# A nanobody against a Bacillota helix-turn-helix protein

The starting design was a nanobody whose three CDRs and adjoining framework lay against an HTH cro/C1-type domain-containing protein from Bacillota. All structures and binding outcomes described here came from computation rather than measurement.

Target sequence: MRRKGAERDSIYMVVAKNIKYYRKSRNMTQAQLAEKTEYSHEFIRRIEAPNSRKNFSLDTVSNIARALDIDIELLFEKREVETEKQP

Starting nanobody: QVQLQESGGGLVQAGGSLRLSCAASAALSSIKVMGWYRQAPGKERAAAAAANDDGNTLAADSVKGRFTISRDNAKNTVYLQMNSLKPEDTAVYYCAATVYTGGRERYWGQGTQVTVSS

Residues are numbered sequentially along each chain, without an antibody numbering scheme. The nanobody's V33, A50, N52 and L58 gathered around target F76, and its CDR2 also reached target I11, Y12 and L58. CDR3 faced the target's acidic D71, E73 and E77, while framework Y37 hydrogen-bonded to E73.

Every replacement below is in the nanobody. Each design was made from, and compared with, the baseline: the best design up to that point.

## The acidic patch and nearby loops

R106N replaced a CDR3 arginine that formed salt bridges with target D71 and E73. The design matched the baseline in silico and was not kept. Asparagine offered only a hydrogen bond to D71, suggesting that a positive charge here was dispensable.

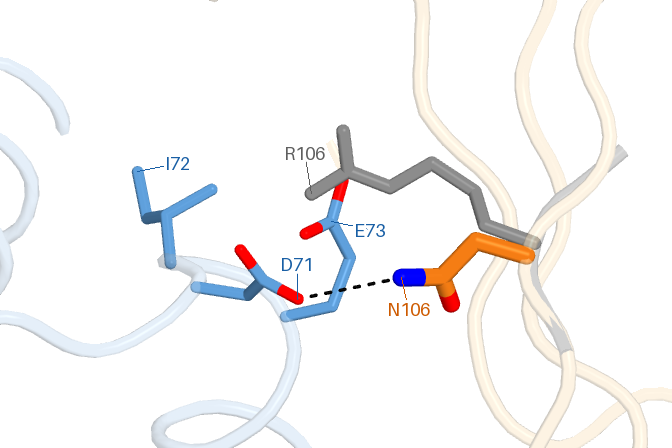
R106N beside target D71, I72 and E73, with the old side chain gray, the new one orange and target residues blue. Dashes in these pictures mark polar contacts in a single prediction; the text follows the consensus of the predictions, so the two can differ.

K32M changed a CDR1 lysine that rested against target E77. It underperformed in silico. Methionine still touched E77, but nanobody N52 lost its hydrogen bond to the F76 backbone, and R104 lost its salt bridge with target D71. A positive charge may suit this acidic neighborhood better than a neutral chain.

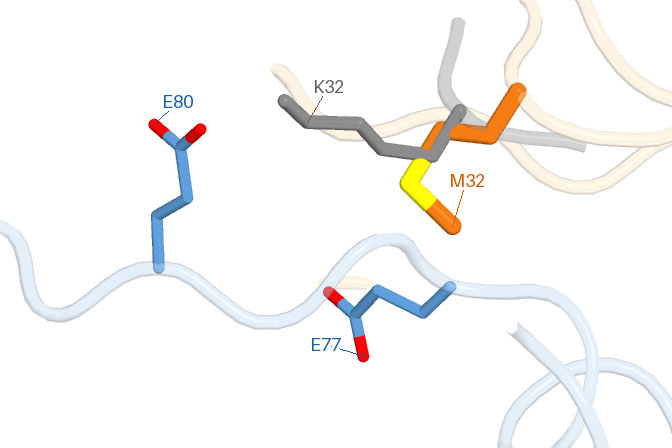
K32M with target E77 and E80.

Y100G removed a CDR3 ring that also lay against target E77. The computed result was about level with the baseline. Glycine scarcely reached E77 and nanobody R104 let go of D71, but the backbone of nanobody G102 gained a hydrogen bond to E77, perhaps compensating.

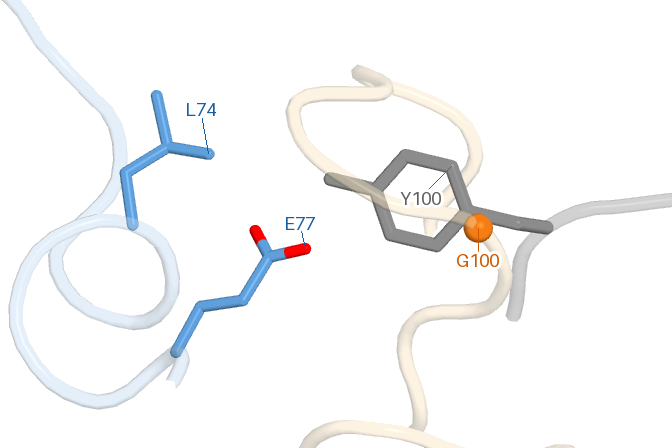
Y100G with target L74 and E77.

G55N/R106Y altered a CDR2 glycine with no stable target contact and the arginine that bridged target D71 and E73. The pair made no appreciable difference in silico. N55 merely grazed target R8, while Y106 lay against both acids and hydrogen-bonded to D71. R104 again lost its salt bridge with D71, so charge pairing with that residue seemed optional.

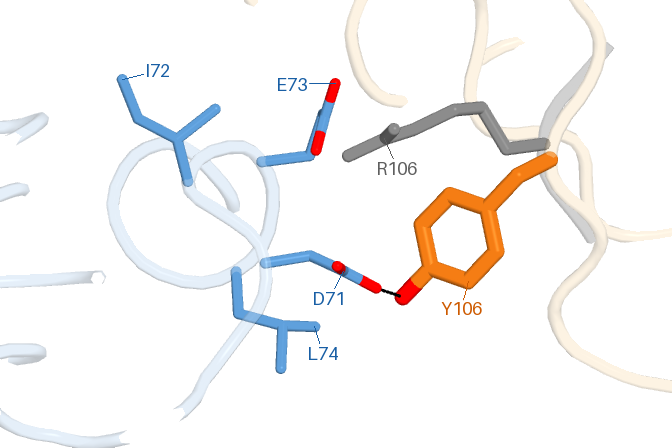
R106Y with target D71, I72, E73 and L74.

## Around target F76 and I11

N52R/G55E replaced the same glycine and an asparagine that touched target F76 and hydrogen-bonded to its backbone. This design underperformed the baseline in silico. R52 kept the bond and spread onto target I11, V14 and K78, while E55 found no lasting partner. Elsewhere, the D54 salt bridge to target K78, the R106 bridge to D71 and the V33 contact with E73 disappeared. The bulky arginine may have disturbed its neighbors, though neither replacement was tested alone.

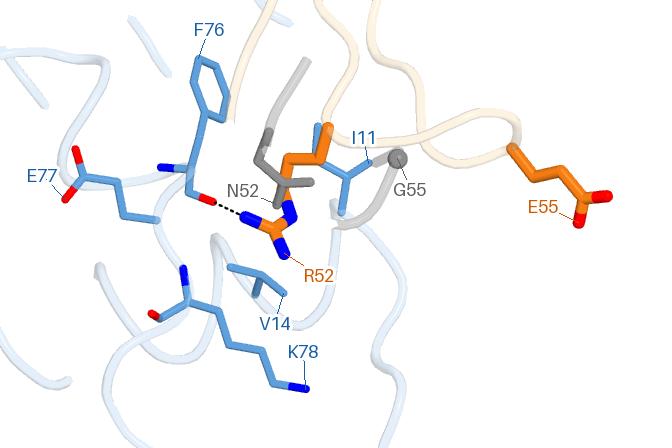
N52R/G55E with target I11, V14, F76, E77 and K78.

L58A shortened a CDR2 leucine nestled among target I11, Y12, S57, L58 and F76. In silico, it underperformed. Alanine reached only F76, probably leaving a largely hydrophobic hollow underfilled.

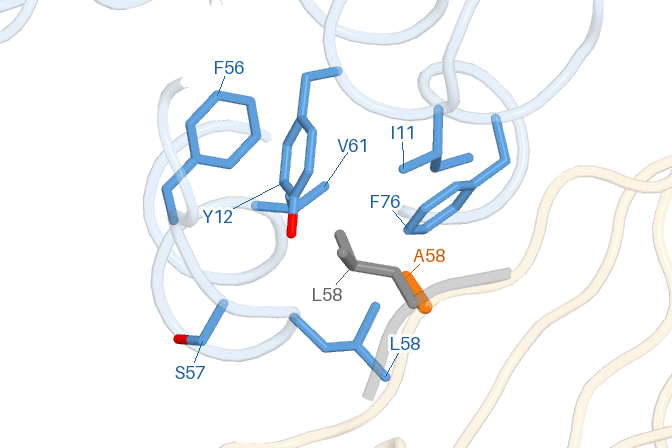
Nanobody L58A with target I11, Y12, F56, S57, L58, V61 and F76.

A59S added a hydroxyl to a residue whose backbone hydrogen-bonded to that of target L58. The design tied with the baseline in silico. The bond persisted, as might be expected of a contact that does not involve the side chain.

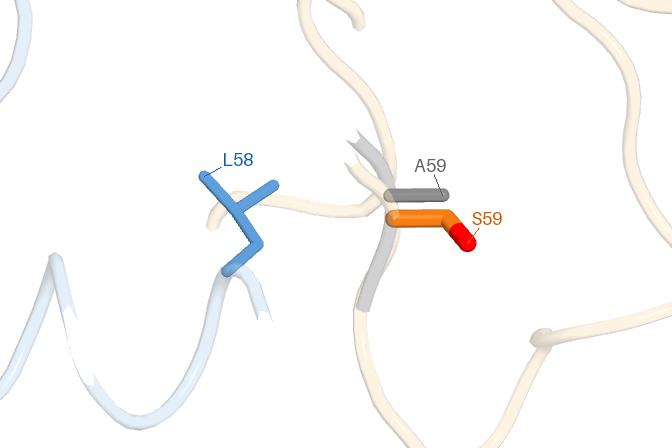
A59S with target L58.

N52S/R104F replaced the asparagine at target F76 and a CDR3 arginine that touched target L74 and formed a salt bridge with D71. It underperformed by a wide margin in silico. The nanobody could not be placed reliably on the target, so contacts offered no explanation, and either replacement could have been responsible.

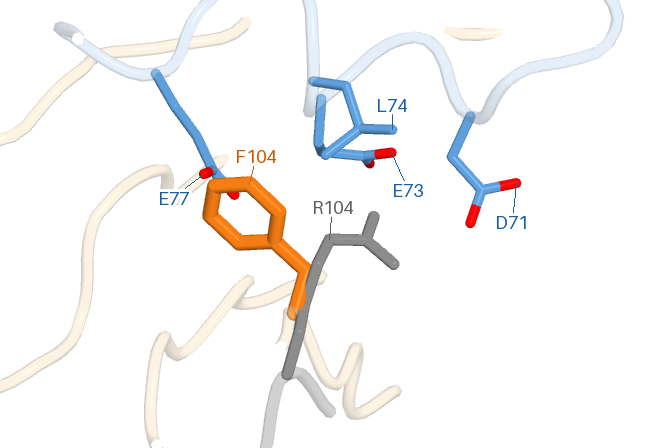
R104F, with the variant laid onto the earlier design's pose, beside target D71, E73, L74 and E77.

N56Q lengthened a CDR2 residue that touched target I11 and hydrogen-bonded to the backbone of D9. The design greatly outperformed the baseline in silico and took its place. Glutamine made the same contacts, which therefore did not explain the gain. Its extra methylene may have let the amide reach the backbone with less strain.

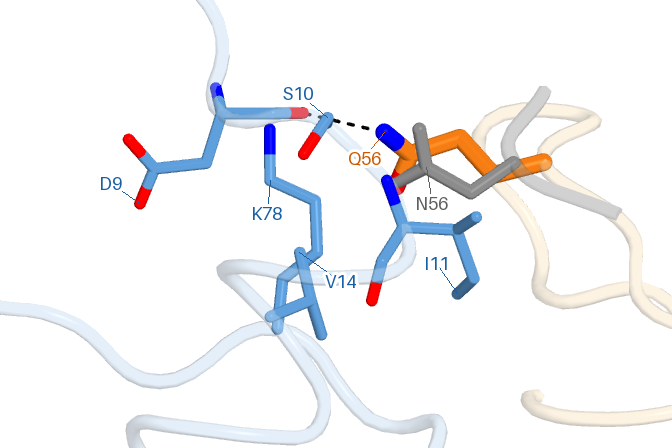
N56Q with target D9, S10, I11, V14 and K78.

## The target surface from E73 to K78

K32R, made with Q56 now in place, exchanged the lysine against target E77 for another basic residue. Performance in silico was essentially unchanged. Arginine kept the E77 contact, although the backbone of nanobody D54 lost a hydrogen bond to target R8. Together with K32M, this suggested that charge mattered more than exact shape at position 32.

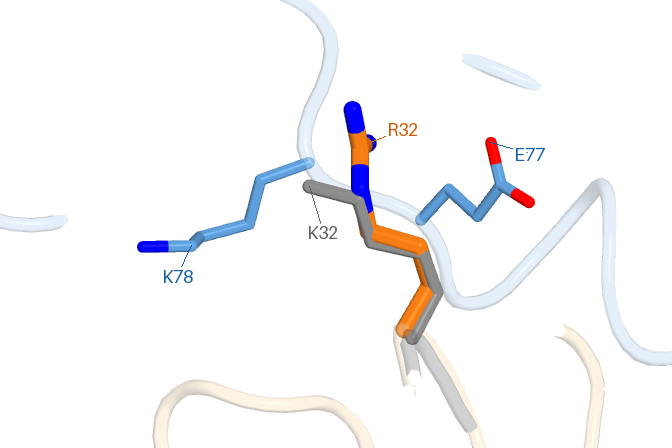
K32R with target E77 and K78.

T98L replaced a CDR3 threonine that touched target E73. It outperformed the baseline in silico and was carried forward. Leucine reached target L74 as well as E73, and nanobody Y37 settled more closely on E73. R104 shifted from D71 toward E77, near the like charge of target R79. The added hydrophobic contact with L74 probably outweighed the lost salt bridge to D71.

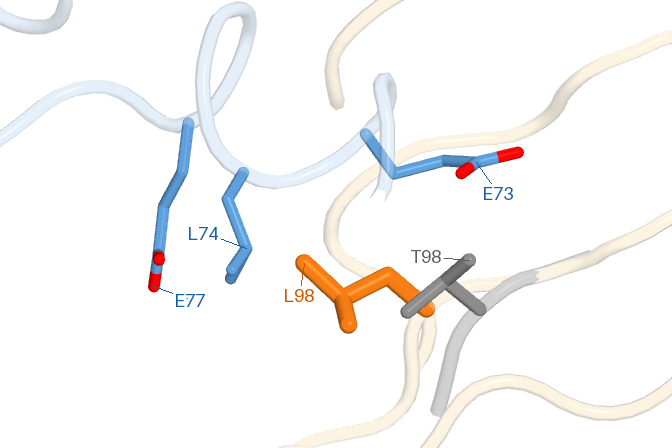
T98L with target E73, L74 and E77.

V33T/R106Y changed a CDR1 valine, now touching target E73, F76 and E77, and the arginine paired with D71 and E73. The design severely underperformed in silico. T33 retained only F76, Y106 lay against E73 and L74, and nanobody N52 lost its hold on F76. Since R106Y had been tolerated in an earlier pair, the polar threonine was the likelier cause, though this was not isolated.

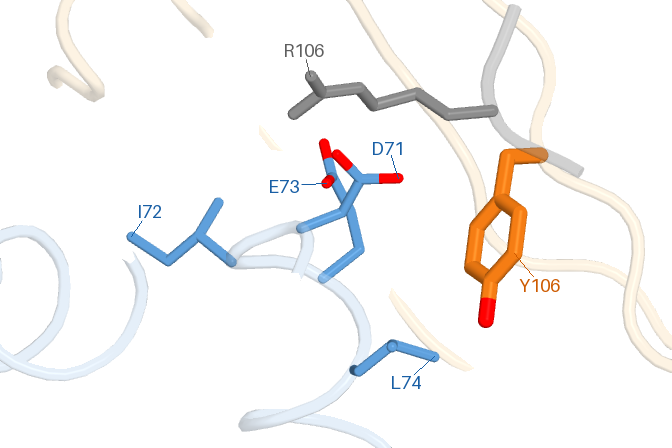
R106Y, from the V33T/R106Y design, with target D71, I72, E73 and L74.

D54S removed a CDR2 carboxylate that formed a salt bridge with target K78. The design held level in silico. Serine hardly met K78, implying that the bridge contributed little, perhaps because water competes well for such charges.

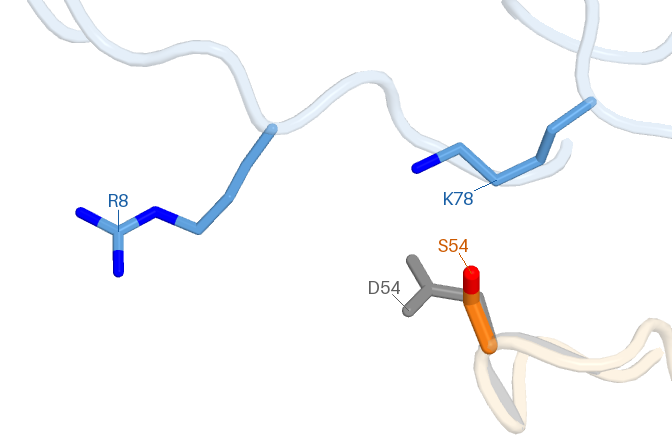
D54S with target R8 and K78.

V33I added a single carbon to the valine against target E73, F76 and E77. In silico it underperformed the baseline heavily. Isoleucine had no consistent target contact, nanobody N52 slipped off the F76 side chain, and L98 parted from target L74. The space apparently had no room for a larger residue, even a hydrophobic one.

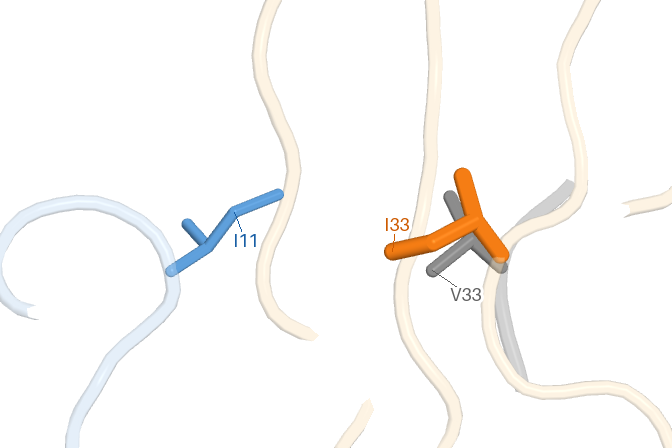
V33I, with the old binder laid onto the new pose, shown with target I11.

L98S put a small polar residue in place of the leucine touching target E73 and L74. It underperformed in silico. Serine reached only E73, and the closer fit of nanobody Y37 was lost. Leucine had now outdone both threonine and serine, supporting the inference that this position benefits from a nonpolar chain long enough to meet L74.

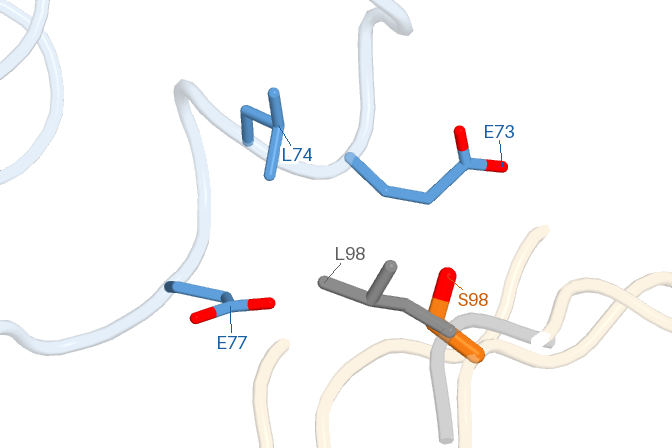
L98S with target E73, L74 and E77.

V33N introduced an amide where valine met target E73, F76 and E77. This design underperformed sharply in silico. Asparagine touched only F76, and nanobody N52 lost both its contact and its hydrogen bond there. Taken together, the variants at position 33 pointed to a snug site intolerant of either added bulk or polarity.

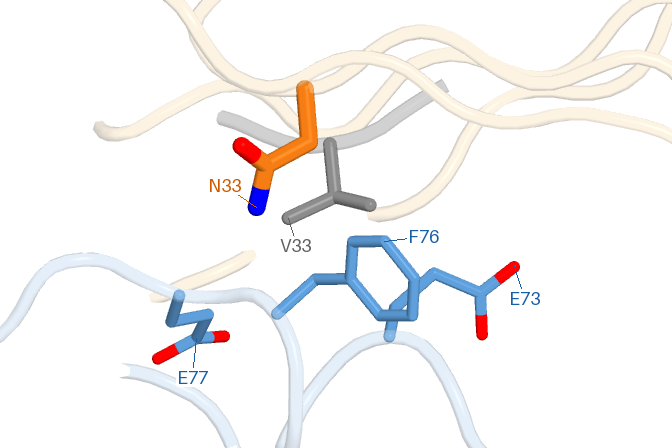
V33N with target E73, F76 and E77.

## The edges of the interface

T57S/R106K changed a CDR2 threonine that skimmed target I11 and the arginine bridging D71 and E73. The pair outperformed the baseline in silico, and both replacements were kept. S57 lightly brushed I11 and F76, while K106 preserved the salt bridges. Such similar contacts gave no clear reason for the gain, and neither replacement could be credited alone.

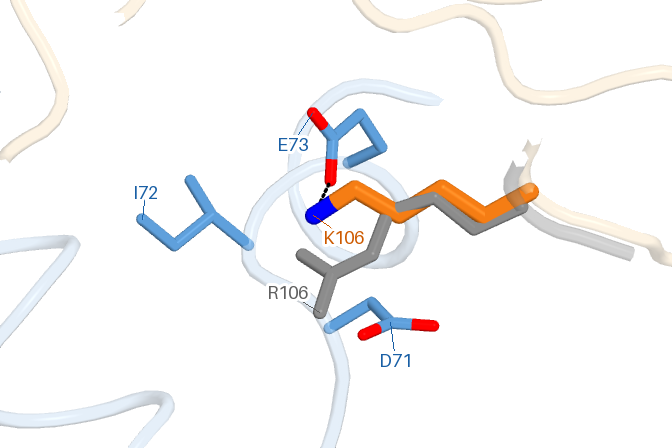
R106K with target D71, I72 and E73.

D54E extended the acid paired with target K78. It performed on a par with the baseline in silico and was not adopted. Glutamate lay along K78 and added a salt bridge to target R8. As with D54S, charge pairing here seemed to count for little.

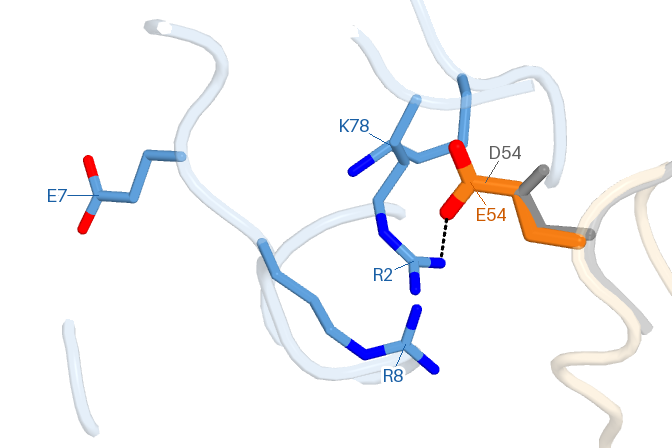
D54E with target R2, E7, R8 and K78.

## What the target wants from a binder

The best design overall carried N56Q/T57S/T98L/R106K. It far outperformed the starting design in silico, and its interface was predicted with confidence.

Final nanobody: QVQLQESGGGLVQAGGSLRLSCAASAALSSIKVMGWYRQAPGKERAAAAAANDDGQSLAADSVKGRFTISRDNAKNTVYLQMNSLKPEDTAVYYCAALVYTGGREKYWGQGTQVTVSS

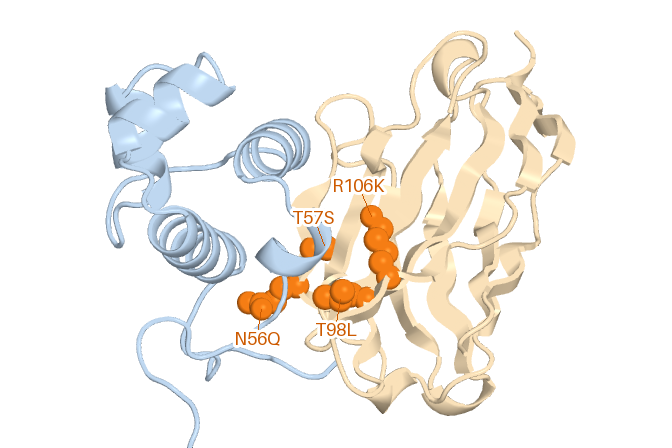
The final complex, with the target pale blue, the nanobody pale orange and side chains that differ from the start as orange spheres.

The predictions favored a close nonpolar fit on the target's hydrophobic residues. In the nanobody, that meant valine at 33 against target F76, leucine at 58 among target I11, Y12, L58 and F76, and leucine at 98 reaching target L74. Glutamine was strongly preferred to asparagine at 56, beside the target's D9 backbone and I11. Asparagine at 52 appeared worth keeping for its hold on F76, although it was only ever replaced alongside another residue. Nanobody Y37 and D61 hydrogen-bonded to the target in both the starting and final designs but were never varied.

Around this core, the predictions favored a basic residue at 32 near target E77, and serine at 57 together with lysine at 106. Positions 54, 59 and 100 accepted the replacements tried, and salt bridges to target D71 and K78 could be lost without a clear penalty. The changes to avoid were a larger or polar residue at 33, a small one at 58 or 98, and loss of the charge at 32.